The target is the Rho-binding antiterminator from Paraglaciecola sp.

Target sequence: MISCEYYDYIEVACMYGYTIKLTLKSGASVLGTAVDTSRNEQSDECIKMKVDDNHMLVTLNSITTMHVLDNYAQFKVVNFK

Starting antibody Fv, with the heavy (H:) and light (L:) chains each numbered sequentially: VH: QVQLVESGGGVVQPGRSLRLSCASSGFTVIDYNMHWVRQPPGKGLEWVAFIRYGRDKKYYSDSVKGRFTISRDNSKNTVYLQMNSLRAEDTALYYCARSHDNPRLLLLFAYWGQGTLVTVSS VL: EIVLTQSPSSLSASVQDRVTITCRASQVINKALAWFQQKPGKAPKLLIYAASTLQSGVPSRFRGSGSGTDFTLTISSLQPEDFATYYCQQYDLIKLTFGGGTKVDIK

The predicted pose of the binder on its target:
Amino acid sequence: MISCEYYDYIEVACMYGYTIKLTLKSGASVLGTAVDTSRNEQSDECIKMKVDDNHMLVTLNSITTMHVLDNYAQFKVVNFK
Amino acid sequence: QVQLVESGGGVVQPGRSLRLSCASSGFTVIDYNMHWVRQPPGKGLEWVAFIRYGRDKKYYSDSVKGRFTISRDNSKNTVYLQMNSLRAEDTALYYCARSHDNPRLLLLFAYWGQGTLVTVSS
Amino acid sequence: EIVLTQSPSSLSASVQDRVTITCRASQVINKALAWFQQKPGKAPKLLIYAASTLQSGVPSRFRGSGSGTDFTLTISSLQPEDFATYYCQQYDLIKLTFGGGTKVDIK
Repeated sequence: MISCEYYDYIEVACMYGYTIKLTLKSGASVLGTAVDTSRNEQSDECIKMKVDDNHMLVTLNSITTMHVLDNYAQFKVVNFK
Repeated sequence: QVQLVESGGGVVQPGRSLRLSCASSGFTVIDYNMHWVRQPPGKGLEWVAFIRYGRDKKYYSDSVKGRFTISRDNSKNTVYLQMNSLRAEDTALYYCARSHDNPRLLLLFAYWGQGTLVTVSS
Repeated sequence: EIVLTQSPSSLSASVQDRVTITCRASQVINKALAWFQQKPGKAPKLLIYAASTLQSGVPSRFRGSGSGTDFTLTISSLQPEDFATYYCQQYDLIKLTFGGGTKVDIK
């Protein structure tokens, strides 16, 4: 589980609908729009992303870095532990 | 013109409940983040809760989580704060506040009411 | 939680003095920092947001600056109507927090 502090940054991204790039522990990246937070079938906390015309869930615990691509955003980079 | 009018404050005993209202005019409450902020007499400001624009998503400070509930009635253009299990440390002037006009500044309070006083004493 | 520490907690100054108030965050934050003025018996009034952007209708003698953990509100020429308590507030995170306040008394 990520700390409560990093969860708040995810919530801000979803509230504003930021375009973000998530770098995962696997080394993969997910680029899309932050939509909402939810839990998957295993009750893991996830971020719901809109990628092209589809939605996907990314577990919060799998994320190492969130880059925010919008120029108007309150923050640009969040490094998870 | 934007107006926020808080009501429902009073003197109550510890463990009791109270519901505050924020009657709003000059804007539609569902279009903005709506906040409650409190100030104990002679002390500083403390954010309490907000309800997100557009959908029924709610956020609380740790000091009130599980005891207070923020809600919104769009037909009355009014925001509520239901305060349960009140304690002496909840004694404060409670302000209703609306987010900034700029949709990129939704966590910034731009408009405030005059407040309603809640006193919790035995 | 981001703790904001304001200093000084109070000060006294003469009309036309330059007054400086500081706000230190417990961790690095972005420039999502606001300053409010509160006069006795009144609701707080937004002065500055985004660390340095002046809210519409606020006199230009108010200036905000800073980044990271250290932020400053400066009043370049203190006026009698500036007697008030000043609060910083961060909105970098959803769990919003205020500084403890700085009371400015006019001599």

All structures and effects on binding described here come from computational prediction, not from laboratory measurement.

## Round 1

Changing H:Arg55 to Lys and L:Leu93 to Ile is predicted to strengthen binding. In CDR-H2, lysine retains the salt bridge to target Asp36 (target residues carry no prefix). In CDR-L3, isoleucine rests against Asp8 and Tyr9, as leucine does. Nearby, H:Tyr59 gains packing against Glu11. Neither conservative change can be credited alone, and both carry forward into the reference, the best design so far.

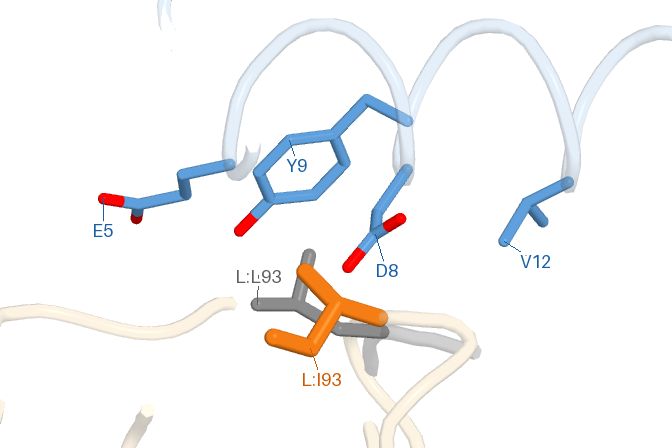
L:Leu93 to Ile near Glu5, Asp8, Tyr9 and Val12, with the old side chain in gray, the new one in orange and target residues in blue. These views use one predicted model apiece and draw its polar contacts as dashes; a bond that most other predictions lack is treated as absent in the text.

## Round 2

Following H:Leu105 to Met and L:Ile94 to Leu, the binder is expected to bind more weakly. In the reference, H:Leu105 of CDR-H3 only grazes Tyr16, whereas L:Ile94 fits against Asp8, Glu11 and Val12 on a target helix. The variant cannot be placed reliably. Altered branching at L:94 may spoil that fit, although the methionine could also contribute.

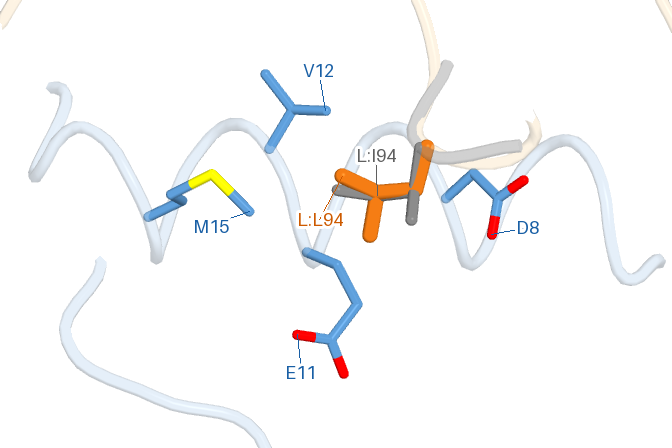
L:Ile94 to Leu beside Asp8, Glu11, Val12 and Met15.

## Round 3

With H:Phe50 to Thr and H:Leu106 to Phe, predicted binding goes down sharply. Both original side chains lie against Met15, and H:Leu106 also meets Tyr16 through packing and a backbone hydrogen bond. No dependable binding mode emerges for the variant. Shrinking one neighbor of Met15 while enlarging another plausibly distorts the hydrophobic pocket around it.

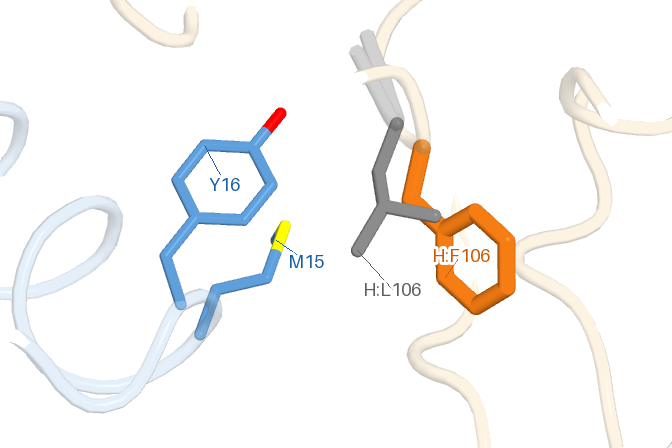
H:Leu106 to Phe beside Met15 and Tyr16.

## Round 4

Changing H:Tyr59 to Leu and L:Ile94 to Leu greatly weakens predicted binding. The tyrosine lies along Glu11 and hydrogen bonds to it, which leucine's side chain cannot do. The variant's position on the target is uncertain. The loss exceeds that of round 2, which shares the L:94 change, suggesting a role for the tyrosine.

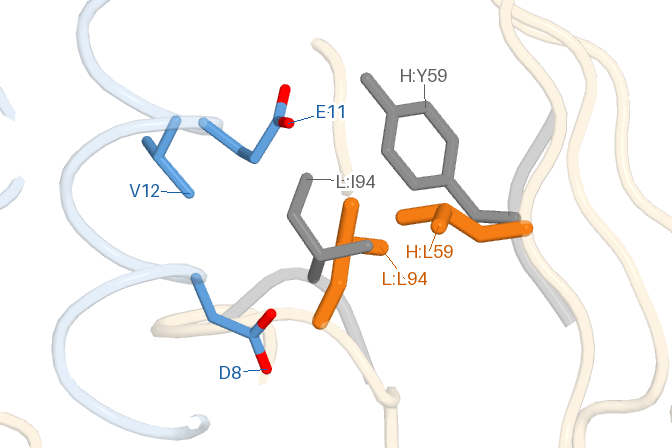
L:Ile94 to Leu and H:Tyr59 to Leu, overlaid on the reference pose, with Asp8, Glu11 and Val12.

## Round 5

Following H:Leu107 to Arg, the binder is predicted to bind far more weakly. This CDR-H3 leucine sits against Met15, and replacing it is enough to leave the complex without a trustworthy arrangement. A long, charged side chain is probably costly to bury beside the nonpolar methionine.

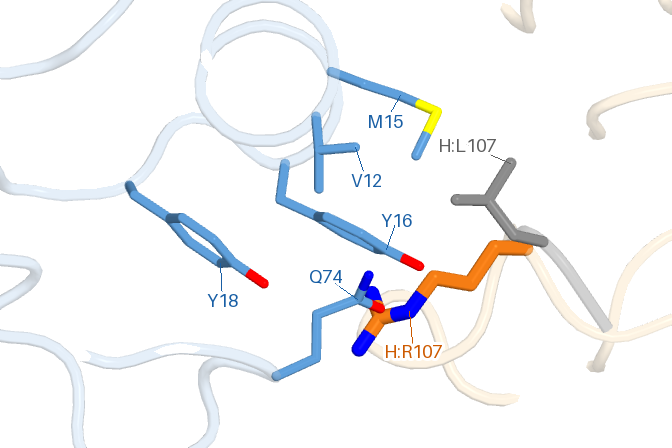
H:Leu107 to Arg, overlaid on the reference pose, with Val12, Met15, Tyr16, Tyr18 and Gln74.

## Round 6

With H:Tyr53 to Arg and L:Ile94 to Arg, computed binding goes down. H:Tyr53 in CDR-H2 touches Met15 and hydrogen bonds to its backbone, while arginine there holds no lasting contact. L:Arg94 forms a salt bridge with Asp8 but gives up Val12. Elsewhere, H:Arg52 gains a hydrogen bond to the Cys14 backbone and L:Tyr91 loses its packing against Gln74. The new polar contacts apparently fail to repay the losses.

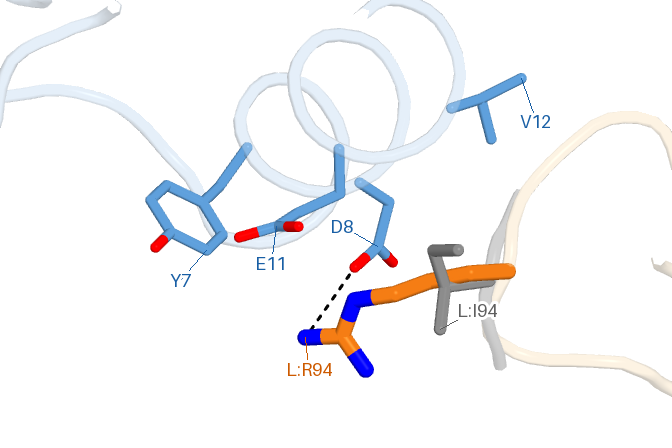
L:Ile94 to Arg beside Tyr7, Asp8, Glu11 and Val12.

## Round 7

Changing H:Arg104 to Trp and L:Asn30 to Leu weakens modelled binding. Tryptophan preserves the arginine's backbone hydrogen bond to Tyr16 and its contact with Tyr72, and adds packing against Tyr16 and Tyr18. In CDR-L1, leucine meets Phe75 just as asparagine does. The contacts do not explain the decline, and the broader aromatic contact does not make this pair an improvement.

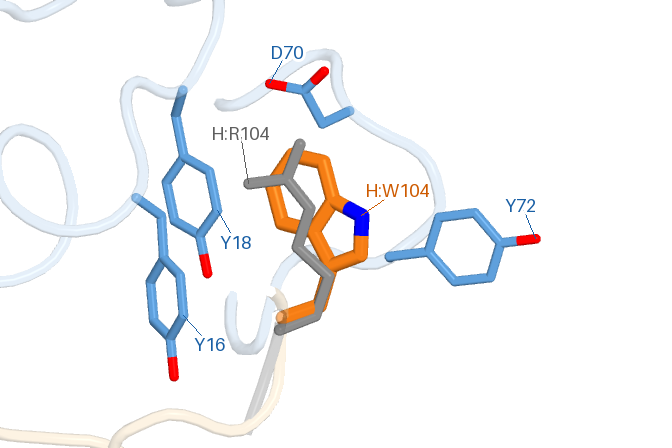
H:Arg104 to Trp among Tyr16, Tyr18, Asp70 and Tyr72.

## Round 8

Following H:Pro103 to Gly and L:Tyr91 to Phe, the binder is expected to bind more weakly. H:103 only brushes Tyr16 in either form, and phenylalanine keeps the packing and backbone hydrogen bond with Gln74. L:Gln27 and L:Asn30 gain hydrogen bonds to Tyr9 and the Gln74 backbone, respectively, but packing is lost between L:Asn30 and Phe75 and between L:Asp92 and Tyr9. Glycine may also loosen CDR-H3.

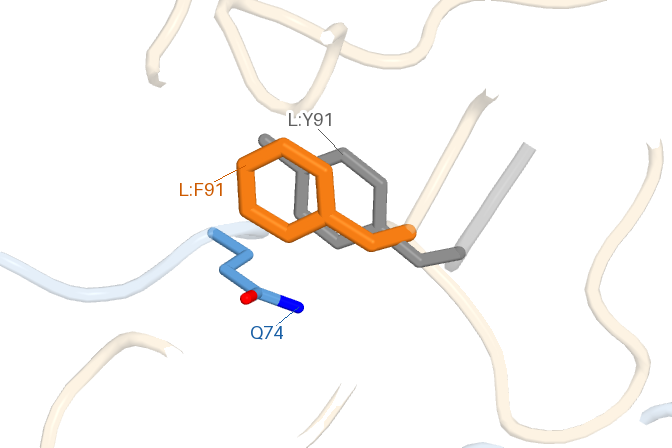
L:Tyr91 to Phe beside Gln74.

## Round 9

With H:Tyr53 to Ile and H:Arg104 to Phe, predicted binding goes down. Isoleucine keeps neither the packing nor the hydrogen bond with Met15. Phenylalanine maintains the contacts of H:104 and adds packing against Tyr16. L:Gln27 gains a hydrogen bond to Tyr9, while L:Asn30 slips from Phe75 and L:Ala32 from Gln74. As in round 6, losing hold of Met15 is a plausible cause.

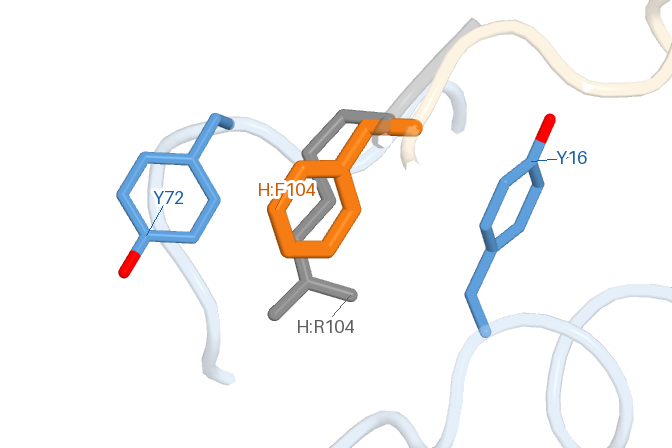
H:Arg104 to Phe beside Tyr16 and Tyr72.

## Round 10

Changing H:Arg52 to Tyr and H:Leu107 to Ile is predicted to weaken binding severely. Both original residues flank Met15, and the variant has no reliable placement. A rigid ring replacing the flexible arginine, or branching closer to the backbone at H:107, could each disturb a snug pocket. Their effects cannot be separated here.

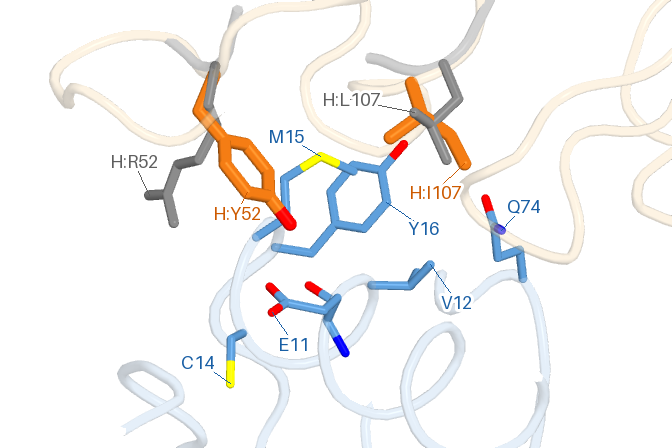
H:Leu107 to Ile and H:Arg52 to Tyr, overlaid on the reference pose, with Glu11, Val12, Cys14, Met15, Tyr16 and Gln74.

## Round 11

Following L:Asp92 to Tyr, the binder is predicted to bind more strongly. This CDR-L3 aspartate touches and hydrogen bonds to Tyr9. Tyrosine gives up that bond but nestles against Tyr9, Gln74 and Phe75, and its backbone hydrogen bonds to Gln74. L:Gln27 now bonds to Tyr9, and L:Asn30 exchanges Phe75 for a bond to the Gln74 backbone. A neutral ring likely suits this aromatic patch between helix and loop better than a carboxylate. The variant becomes the reference.

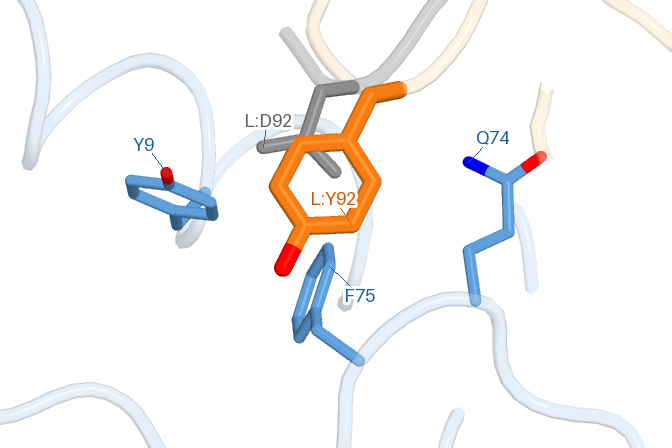
L:Asp92 to Tyr among Tyr9, Gln74 and Phe75.

## Round 12

With H:Tyr59 to Leu and L:Tyr92 to Arg, computed binding falls steeply. The pair removes the hydroxyl that bonds to Glu11 and the ring that spans Tyr9, Gln74 and Phe75, and the model finds no convincing fit. Either loss could be responsible, since H:Leu59 also accompanies a large drop in round 4 and round 11 favors tyrosine at L:92.

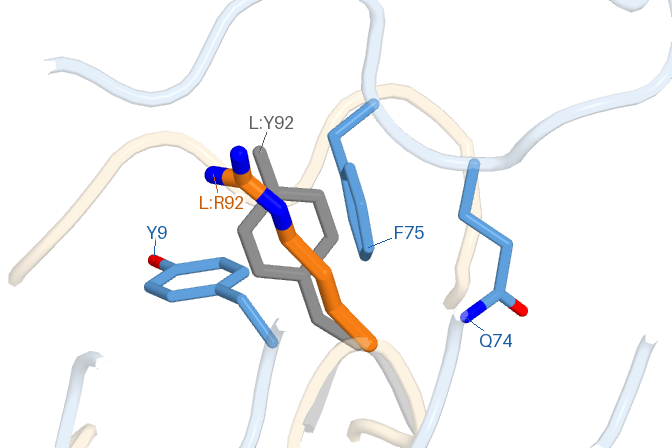
L:Tyr92 to Arg, overlaid on the reference pose, with Tyr9, Gln74 and Phe75.

## Round 13

Changing L:Tyr91 to Ala and L:Ile93 to Leu strengthens predicted binding. Alanine loses the packing against Gln74 but keeps the backbone hydrogen bond, which needs no particular side chain. L:Ile93 touches only Tyr9 in the current reference, and the restored leucine reaches Asp8 as well. The L:91 ring thus appears dispensable in this setting, though neither change is tested alone. Both enter the reference.

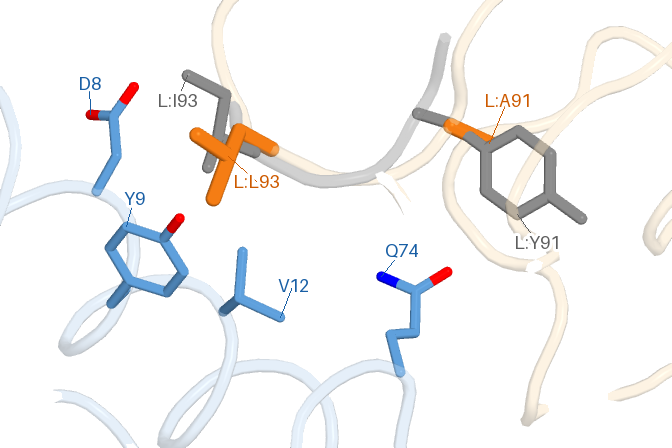
L:Ile93 to Leu and L:Tyr91 to Ala with Asp8, Tyr9, Val12 and Gln74.

## Round 14

Following H:Tyr53 to Phe and L:Leu93 to Ile, the binder is expected to bind more weakly. Without the hydroxyl, H:53 loses its bond to the Met15 backbone and only skims that residue. L:Ile93 keeps Tyr9 but loses Asp8, as does neighboring L:Ile94 lose its hold on Asp8. Either site may contribute. Isoleucine at L:93 is part of the gain in round 1, so any cost probably depends on context.

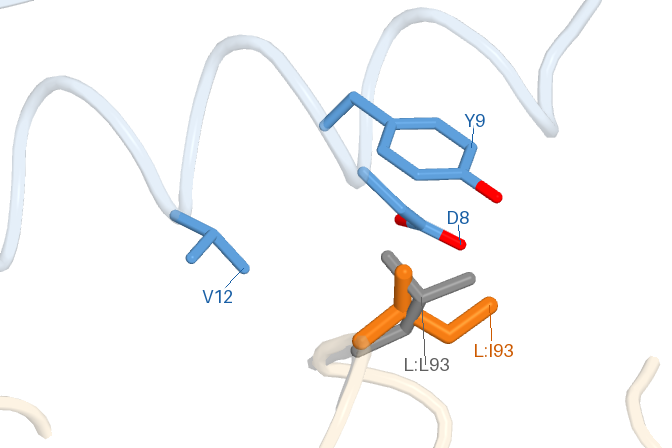
L:Leu93 to Ile beside Asp8, Tyr9 and Val12.

## Round 15

With H:Phe50 to Tyr, modelled binding goes down. The ring still lies against Met15, but the hydrogen bonds from the H:Arg104 backbone to Tyr16 and from L:Gln27 to Tyr9 disappear. The added hydroxyl may be hard to accommodate in the nonpolar pocket, shifting the binder enough to disturb contacts elsewhere.

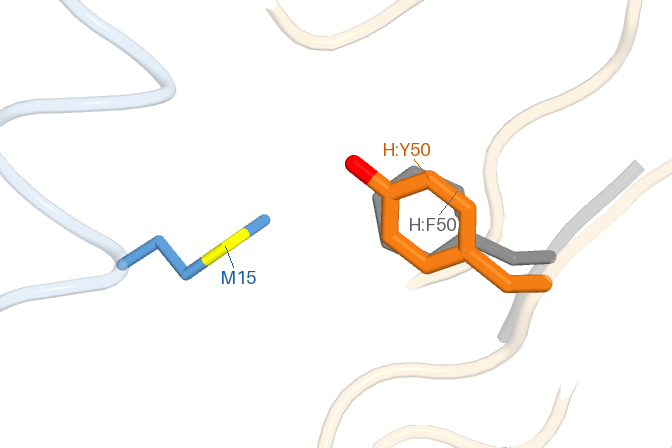
H:Phe50 to Tyr beside Met15.

## Round 16

Changing H:Pro103 to Ala and H:Leu107 to His markedly weakens predicted binding. H:103 remains marginal to Tyr16. Histidine trades the leucine's packing against Met15 for hydrogen bonds to Tyr16. L:Leu93 gains contact with Phe75, but hydrogen bonds are lost between H:Lys55 and the Val35 backbone, the H:Arg104 backbone and Tyr16, and L:Gln27 and Tyr9. Polar bonds seem a poor substitute for covering Met15, although losing the proline may also matter.

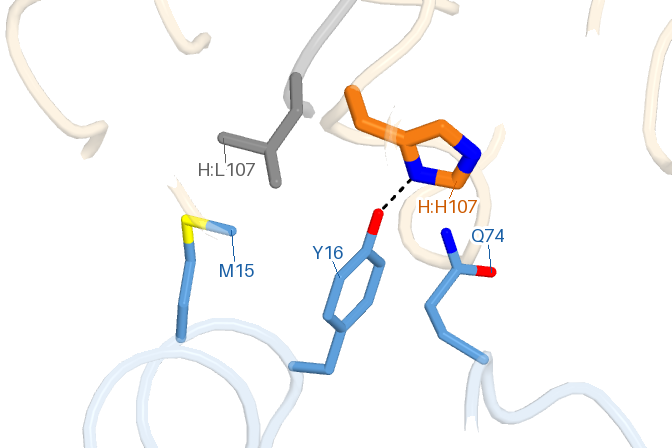
H:Leu107 to His near Met15, Tyr16 and Gln74.

## Round 17

Following H:Pro103 to Arg and L:Leu93 to Gly, the binder is predicted to bind much more weakly. Arginine, like proline, scarcely reaches Tyr16, and glycine leaves no side chain to meet Asp8 and Tyr9. The same hydrogen bonds from H:Lys55, H:Arg104 and L:Gln27 vanish as in round 16. Both variants replace the proline, hinting that it supports the interface by shaping CDR-H3.

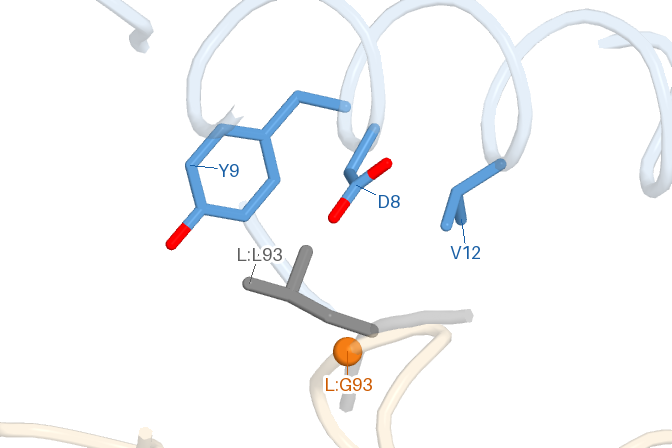
L:Leu93 to Gly beside Asp8, Tyr9 and Val12.

## Round 18

With H:Leu105 to Lys and L:Leu93 to Val, computed binding drops sharply. Lysine stays at the fringe of Tyr16, and valine still touches Asp8 and Tyr9, so the contacts do not account for the loss. An added charge in the leucine-rich stretch of CDR-H3 or a looser fit at L:93 are both possible causes.

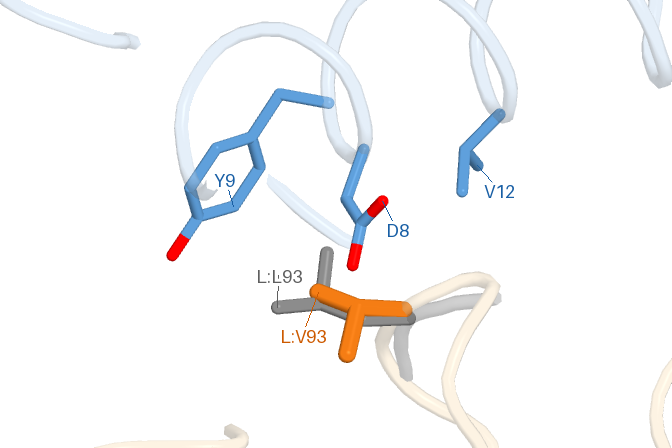
L:Leu93 to Val beside Asp8, Tyr9 and Val12.

## Final design and target preferences

The best design overall is the reference from round 13: VH: QVQLVESGGGVVQPGRSLRLSCASSGFTVIDYNMHWVRQPPGKGLEWVAFIRYGKDKKYYSDSVKGRFTISRDNSKNTVYLQMNSLRAEDTALYYCARSHDNPRLLLLFAYWGQGTLVTVSS VL: EIVLTQSPSSLSASVQDRVTITCRASQVINKALAWFQQKPGKAPKLLIYAASTLQSGVPSRFRGSGSGTDFTLTISSLQPEDFATYYCQQAYLIKLTFGGGTKVDIK

It differs from the start by H:Arg55 to Lys, L:Tyr91 to Ala and L:Asp92 to Tyr. Its predicted binding is far stronger, and its interface is modelled with confidence.

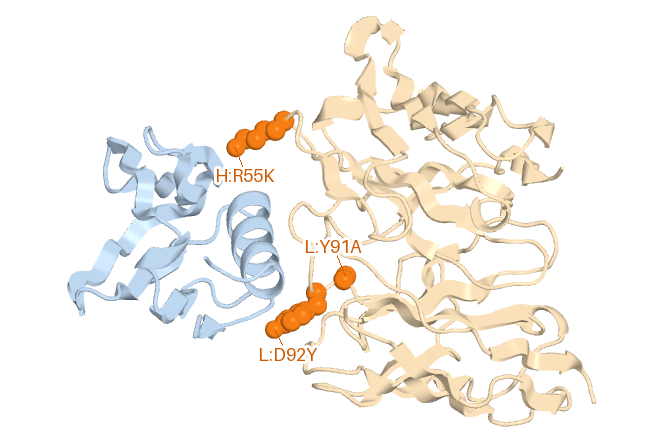
The whole final complex, with the target in pale blue, the binder in pale orange and side chains that differ from the start as orange spheres.

The predictions favor a close, largely nonpolar enclosure of target Met15 by H:Phe50, H:Arg52, H:Leu106 and H:Leu107, with the H:Tyr53 hydroxyl bonding to its backbone. The backbones of H:Arg104 and H:Leu106 hold adjacent Tyr16. The acidic patch is met by positive charges and hydrogen bond donors: H:Lys55 at Asp36, H:Lys57 at Glu11, Asp36 and Thr37, and H:Tyr59 at Glu11.

On the light chain, the predictions favor tyrosine at L:92 against Tyr9, Gln74 and Phe75, the only gain traced to a single change. Leucine at L:93 and isoleucine at L:94 cover the helix from Asp8 to Val12, while L:91 can be small because its backbone makes the bond to Gln74.

The clearest things to avoid are a charge at H:107 and an added hydroxyl at H:50. Paired changes also argue, less directly, against removing the tyrosines at H:53 and H:59, shortening L:93, or replacing L:Ile94, H:Pro103 or H:Leu105, even though the last two hardly touch the target. Extra contacts alone, such as those of aromatic rings at H:104, do not ensure stronger predicted binding.